The target, a bacterial plasmid stabilization system protein, has the sequence: MKIKILDEAEKDIAIGVYFYESQSEGLGKYFLDSIFSDIESLHIYAGVHIIISDYYRLLSKRFPFSIYYKIKNKIIYIYAVLDCRKKPSWIQERLFN

The starting design is a 68-residue minibinder: MTALDRLVAGFSDEIEELSPESQARFYEFAYNLFGLPPDIDDEDILELMIELRKPDIKHLIELLKAQQ

Here is the predicted structure of the unmutated complex.
């Protein structure tokens, strides 16, 4: 099954990469590699995650981030990659709109 | 005590109600899907990640019960 990362999710990842790289040299790359490893796990586990606001929610193994995806026509679409430390209302507004 | 052990501690009765095959699948899924590396040093982050996974653990148990 193909995986497509939508533009807003790519922006989410880039923001996270920038944030973690500013904390420590190389941490941005570790974040990027870890998030992509989480996304790649969907080749095995797509569809088994809990549904929140009509999205499947995959929790990152190594970072406090949530990955929100849908399955349409045998394609996995990554809609958002959001920091779990943000308020639930911010997460809901992002997914609703 | 591992992060996975902490995560599943509140669900032991429900897990024990599963068939032996479903219990093995539960731990395989929980480790691979929801497991945390044992080397997370920040307890506040670890606690957050454990709490966030509790609905996912309940969901997994329900899926496995439905497949028995």
């Amino acid at each position: 099954m193909k995986i497509k990362i939508l533009d807003e999710a790519e922006k989410d990842i880039a923001i996270g990469v920038y944030f973690y790289e500013s904390q420590s040299e190389g941490l941005g790359k570790y974040f990027l590699d870890s998030i992509f490893s989480d996304i790649e796990s969907l080749h095995i586990y797509a569809g088994v995650h809990i549904i929140i606001s009509d999205y499947y929610r995959l929790l990152s193994k190594r970072f406090p981030f949530s990955i929100y995806y849908k399955i349409k026509n045998k394609i996995i679409y990554i809609y958002a990659v959001l920091d779990c430390r943000k308020k639930p209302s911010w997460i809901q507004e992002r997914l609703f709109n | 005590m591992t992060a996975l052990d902490r995560l599943v501690a509140g669900f032991s009765d429900e897990i024990e109600e599963l068939s032996p095959e479903s219990q093995a699948r539960f731990y395989e899924f929980a480790y691979n899907l929801f497991g945390l590396p044992p080397d997370i040093d920040d307890e506040d982050i670890l606690e957050l990640m454990i709490e966030l996974r509790k609905p996912d653990i309940k969901h997994l148990i329900e899926l496995l019960k439905a497949q028995q």

The site on the target comprises helical Ser41 and Tyr45, the strand from Arg57 to Leu59, and loop residues Val48 to Ile50, Ser60 to Pro64, Cys84 and Arg85. The binder meets it with helices 2 and 3 and the loop between them. All structures and binding outcomes here come from computation, and none has been measured. Each variant changes the best binder so far, the incumbent, and is compared with it.

## Variant 1

Asn32 to Phe is paired with Asp56 to Trp. In helix 2, Asn32 touches target Tyr45 and forms a backbone hydrogen bond to Lys61; in helix 3, Asp56 touches target Ile50 and forms a salt bridge with Arg57. Predicted affinity decreases sharply. No reliable pose emerges, and neither aromatic can be blamed alone.

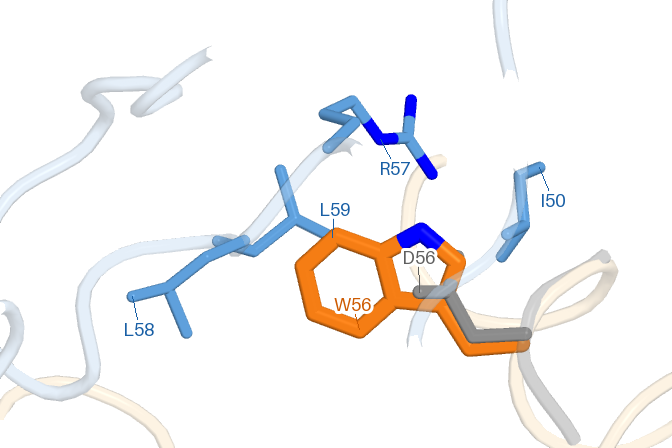
Asp56 to Trp, overlaid on the earlier pose, with the old side chain gray, the new one orange and target Ile50, Arg57, Leu58 and Leu59 blue. Dashes in these pictures mark polar contacts in a single prediction; the text goes by what most predictions agree on, which may be fewer bonds.

## Variant 2

Leu33 to Gln alters a helix 2 residue lying against target Tyr45 and His49. The variant far outperforms the start in silico and becomes the incumbent. Gln33 keeps the Tyr45 contact and hydrogen-bonds to target Ser41 and His49, probably satisfying polar groups that leucine cannot. Binder Phe29 also gains contact with target Val48, and binder Leu48 with target Cys84.

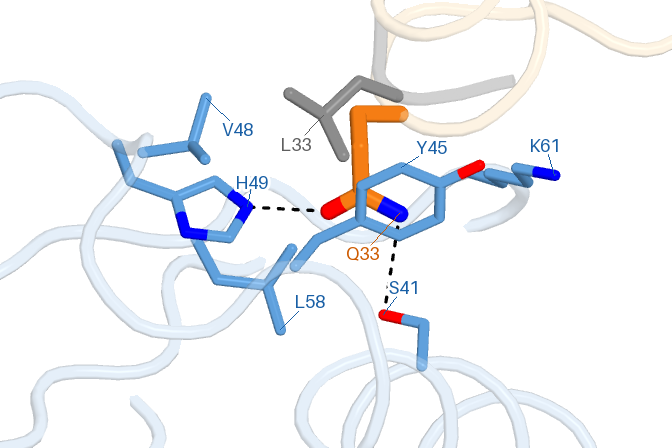
Leu33 to Gln beside target Ser41, Tyr45 and His49.

## Variant 3

His59 to Ile replaces a helix 3 residue that touches target Ile50 and hydrogen-bonds to the His49 backbone. The variant underperforms badly in silico. Its placement is uncertain, but isoleucine's inability to supply that bond is a plausible cause.

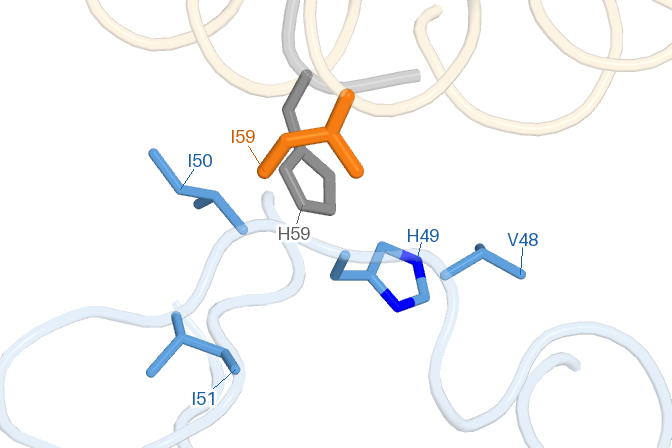
His59 to Ile near target His49 and Ile50.

## Variant 4

Asp39 to Gly accompanies Leu48 to Ile. Asp39, in the loop, forms a salt bridge with target Arg62, while Leu48 in helix 3 rests on target Cys84. Predicted affinity decreases steeply. Gly39 has no stable partner and Ile48 only grazes Cys84; either loss could be responsible.

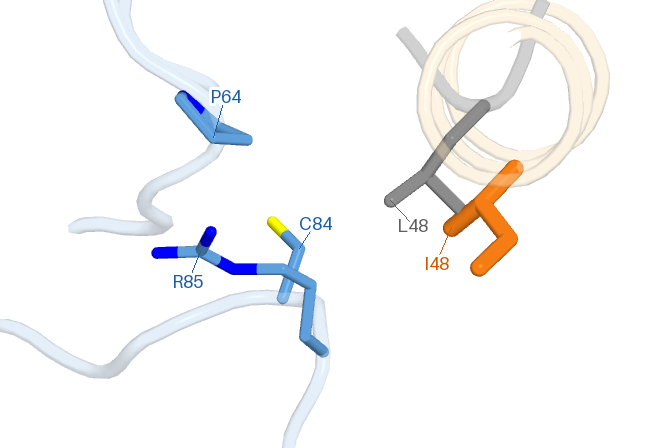
Leu48 to Ile with target Pro64, Cys84 and Arg85.

## Variant 5

Gln33 to Ile changes the residue bonded to target Ser41 and His49. A large decrease in predicted affinity follows. Ile33 touches only target Tyr45, which suggests that the hydrogen bonds matter. Binder Phe29 and Leu63 also lose target Val48, and binder His59 loses its bond to the target backbone.

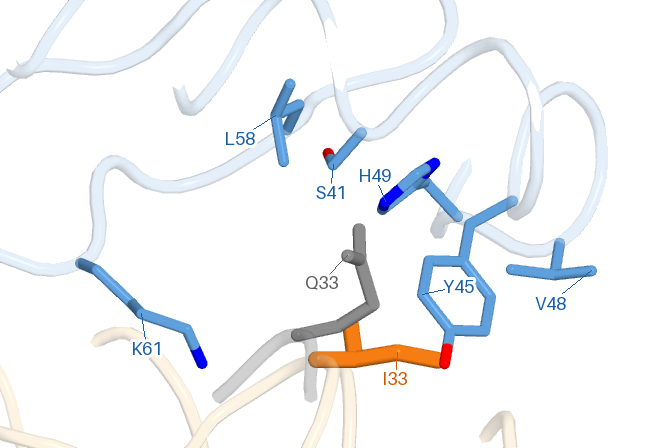
Gln33 to Ile among target Ser41, Tyr45, Val48 and His49.

## Variant 6

Val8 to Ile in helix 1 comes with Gly35 to Gln in the loop. Val8 has no persistent target contact, and Gly35 only brushes target Lys61. Predicted affinity increases, and both changes are carried forward. Gln35 now lies against Lys61 while Ile8 stays off the interface, making the loop contact a plausible explanation, though neither change is tested alone.

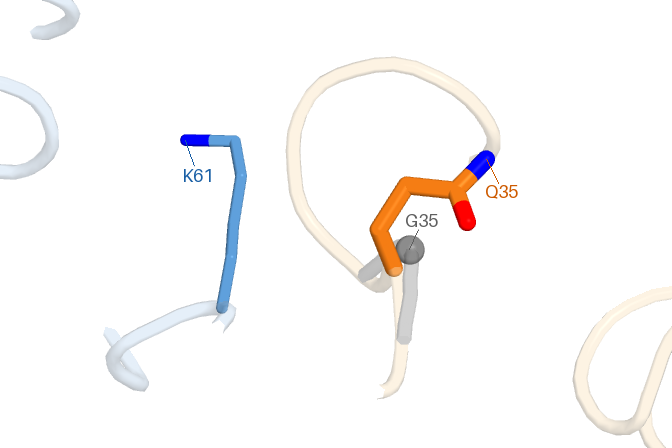
Gly35 to Gln next to target Lys61.

## Variant 7

Arg53 to Phe affects a helix 3 residue that rests on target Leu59 and hydrogen-bonds to the Ser60 backbone. In silico, the variant underperforms by a wide margin. Phe53 retains the Leu59 contact and binder Pro38 gains one with target Arg62, but these apparently cannot replace the hydrogen bond.

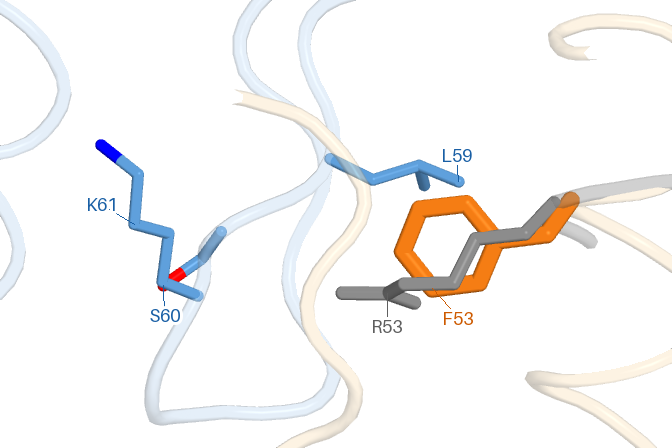
Arg53 to Phe beside target Leu59, Ser60 and Lys61.

## Variant 8

Asp56 to Leu exchanges the partner of target Ile50 and Arg57. Predicted affinity decreases greatly. The complex cannot be modelled with confidence; a nonpolar side chain is presumably a poor neighbor for the charged arginine.

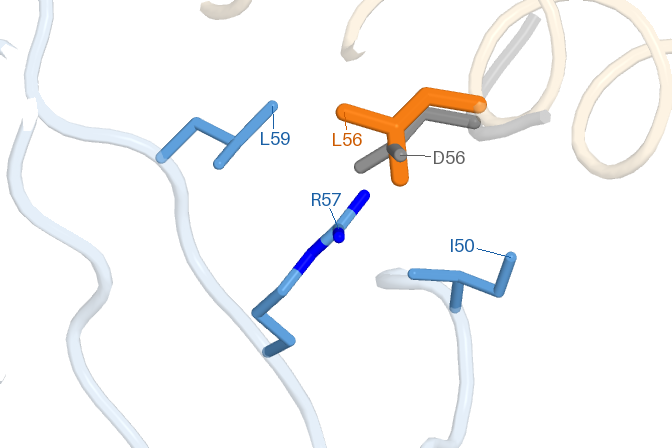
Asp56 to Leu, overlaid on the earlier pose, with target Ile50, Arg57 and Leu59.

## Variant 9

Asn32 to Tyr is combined with Leu48 to Met. In the incumbent, Asn32 hydrogen-bonds to target Tyr45 and, through its backbone, Lys61, while Leu48 touches target Cys84. The pair strongly underperforms in silico. Met48 extends to target Pro64 and Arg85, but Tyr32 keeps only its packing against Tyr45. Binder Gln35 and Leu52 also lose target Lys61 and Leu59, respectively. The losses seem to dominate, although the two changes cannot be separated.

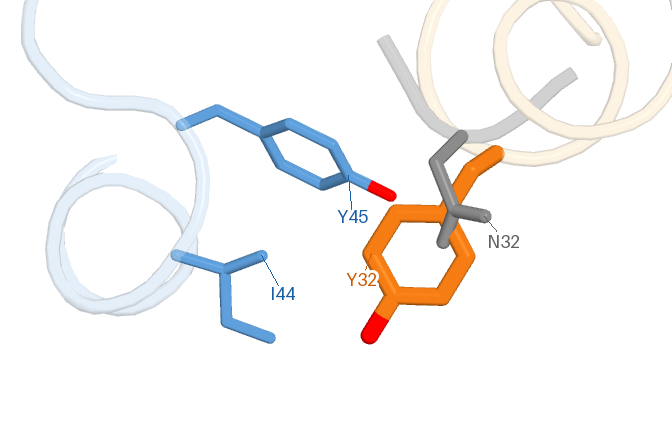
Asn32 to Tyr near target Ile44 and Tyr45.

## Variant 10

Gln33 to Met swaps the amide bonded to target Ser41 and His49 for a thioether. Predicted affinity decreases markedly. Met33 touches target Tyr45, Val48 and His49 without hydrogen bonding, while binder Phe29 loses Val48 and binder Gln35 loses target Lys61. Similar length appears insufficient without the polar tip.

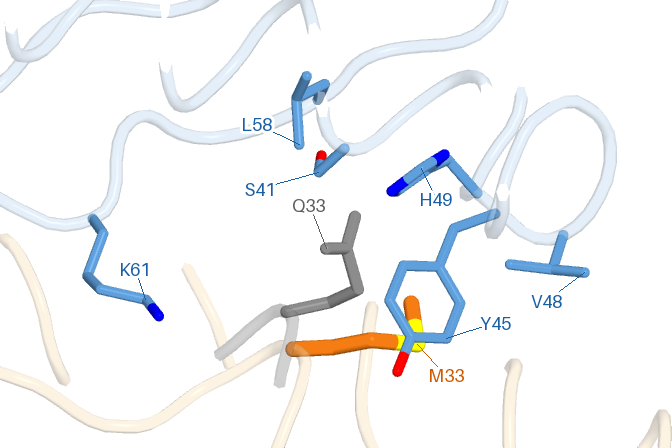
Gln33 to Met with target Ser41, Tyr45, Val48 and His49.

## Variant 11

Asn32 to Ile replaces a side chain that both touches and hydrogen-bonds to target Tyr45. This variant heavily underperforms the incumbent in silico. Ile32 preserves the packing and the backbone bond to target Lys61, but not the bond to Tyr45. Binder Leu48 gains target Arg85, yet binder Gln33, Gln35 and Arg53 lose target Ser41, Lys61 and Leu59, respectively, so asparagine may help seat the wider interface.

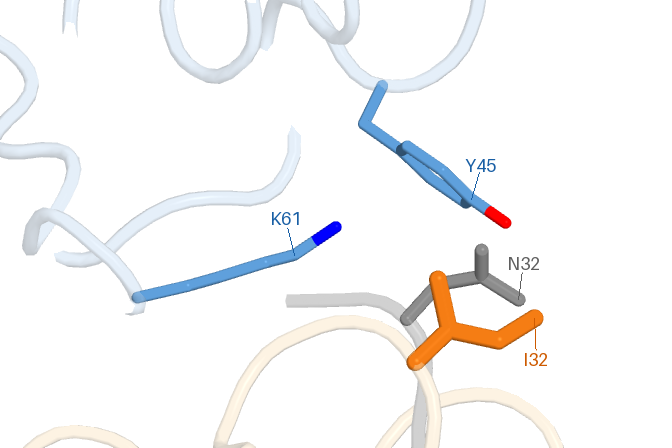
Asn32 to Ile beside target Tyr45 and Lys61.

## Variant 12

Gln33 to Tyr and Asp56 to Phe are made together. Gln33 bonds to target Ser41 and His49, and Asp56 pairs with target Arg57. The decrease in predicted affinity is large. No dependable pose is found, and aromatic bulk at either polar position could be the cause.

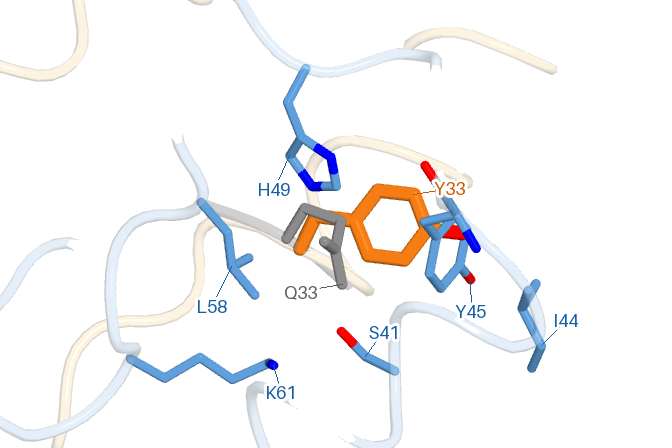
Gln33 to Tyr, overlaid on the earlier pose, with target Ser41, Tyr45 and His49.

## Variant 13

Ile45 to Lys alters the helix 3 residue resting on target Pro64. Predicted affinity decreases sharply. Lys45 gives up that contact and lies near target Arg85, where the positive charges probably repel, even though binder Leu48 gains contact with that arginine.

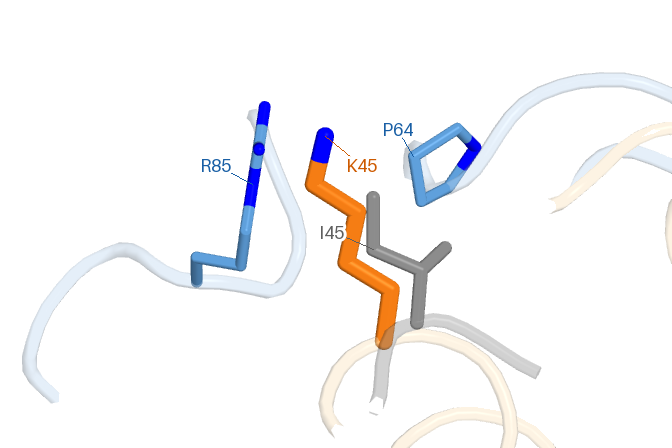
Ile45 to Lys near target Pro64 and Arg85.

## Variant 14

Gln33 to Met is joined by Leu48 to His. Gln33 engages target Ser41, Tyr45 and His49, and Leu48 touches target Cys84. The combination severely underperforms in silico and has no well-defined pose. Met33 is already costly alone, so the effect of His48 remains unknown.

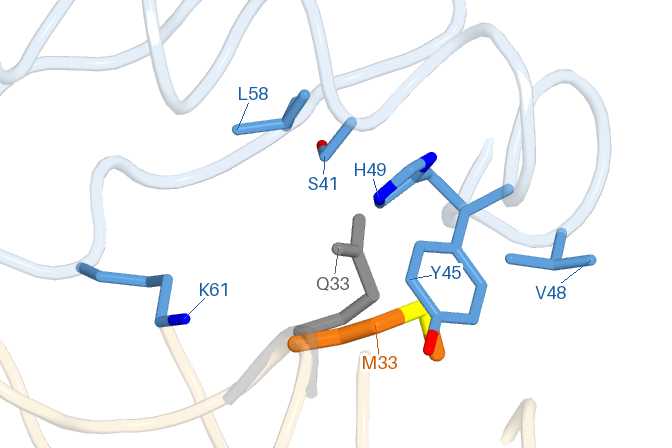
Gln33 to Met among target Ser41, Tyr45 and His49.

## Variant 15

Asp56 to Ser shortens the side chain that touches target Ile50 and forms the salt bridge with Arg57. The variant outperforms the incumbent in silico and replaces it. Ser56 hydrogen-bonds to Arg57, and binder Leu48 gains contact with target Arg85. A small polar group seems sufficient here, perhaps because a hydroxyl sheds water more easily than a carboxylate.

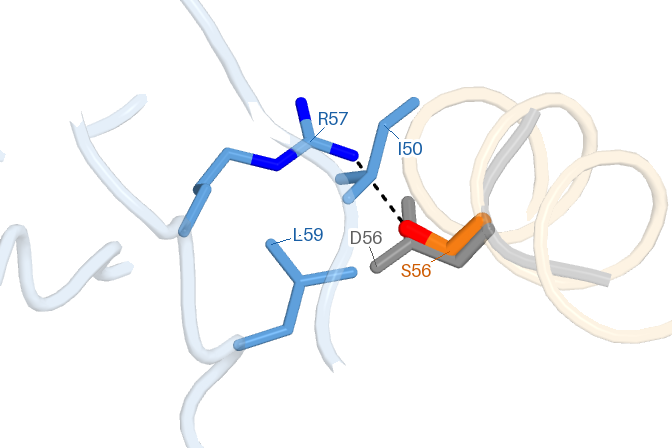
Asp56 to Ser with target Ile50, Arg57 and Leu59.

## Variant 16

Gln33 to Tyr, now made alone, replaces the amide that reaches target Ser41 and His49. Predicted affinity decreases steeply. With no trustworthy pose the reason is tentative, but the ring may be too large and rigid to reproduce glutamine's bonds.

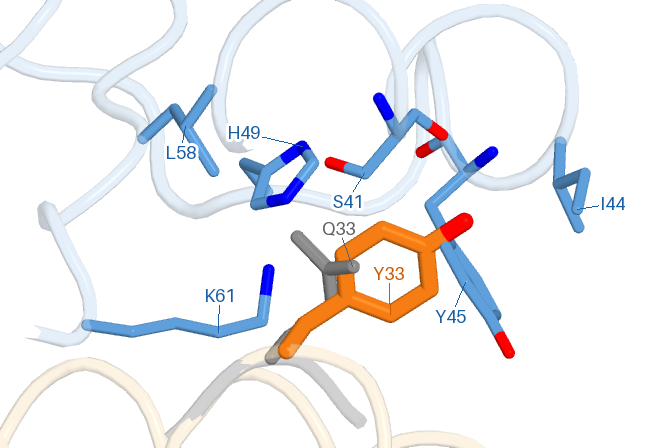
Gln33 to Tyr, superimposed on the earlier pose, near target Ser41, Ile44, Tyr45 and His49.

## Variant 17

His59 to Glu changes a residue that touches target Ile50 and, in this incumbent, hydrogen-bonds to the Val48 backbone. The variant greatly underperforms in silico. Its binding mode is unresolved, but a glutamate side chain, like isoleucine, would lack a donor for a backbone carbonyl.

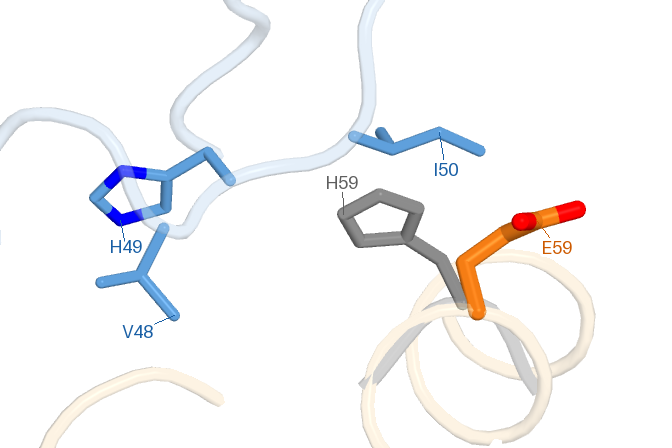
His59 to Glu, overlaid on the earlier pose, with target Val48, His49 and Ile50.

## Variant 18

Arg53 to Lys puts another cation at the position contacting target Leu59 and the Ser60 backbone. Predicted affinity decreases by a wide margin, and the binder cannot be placed reliably. Charge alone appears inadequate, suggesting a need for arginine's reach and hydrogen-bonding geometry.

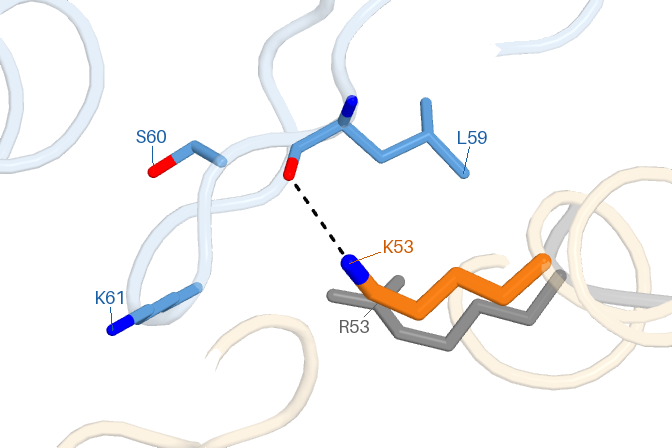
Arg53 to Lys beside target Leu59, Ser60 and Lys61.

## What the target wants

The best design carries Val8 to Ile, Leu33 to Gln, Gly35 to Gln and Asp56 to Ser. It far outperforms the start in silico and has a confidently predicted interface. Its sequence is: MTALDRLIAGFSDEIEELSPESQARFYEFAYNQFQLPPDIDDEDILELMIELRKPSIKHLIELLKAQQ

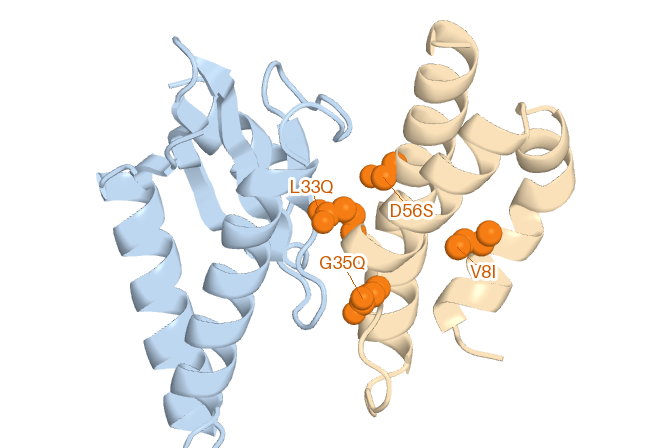
The final complex, with the target pale blue, the binder pale orange and side chains that differ from the start as orange spheres.

On binder helix 2, the predictions favor amides: Gln33 bonding to target Ser41 and His49, and Asn32 to target Tyr45, which binder Glu28 and Phe29 also contact. In the loop, Gln35 against target Lys61 may help, though it is tested only alongside Ile8.

On helix 3, the favored design uses hydrophobic Ile45, Leu48, Met49 and Leu52 to cover target Leu59, Phe63, Pro64, Cys84 and Arg85, while binder Leu63 meets target Val48. The predictions also favor Arg53 and His59 for hydrogen bonds to the target backbone, and a small polar residue at position 56, serine ahead of aspartate, facing target Arg57.

They disfavor nonpolar or aromatic replacements at binder positions 32, 33 and 56, a positive charge at position 45, and the substitutes tried for Arg53 and His59, including the conservative lysine at 53.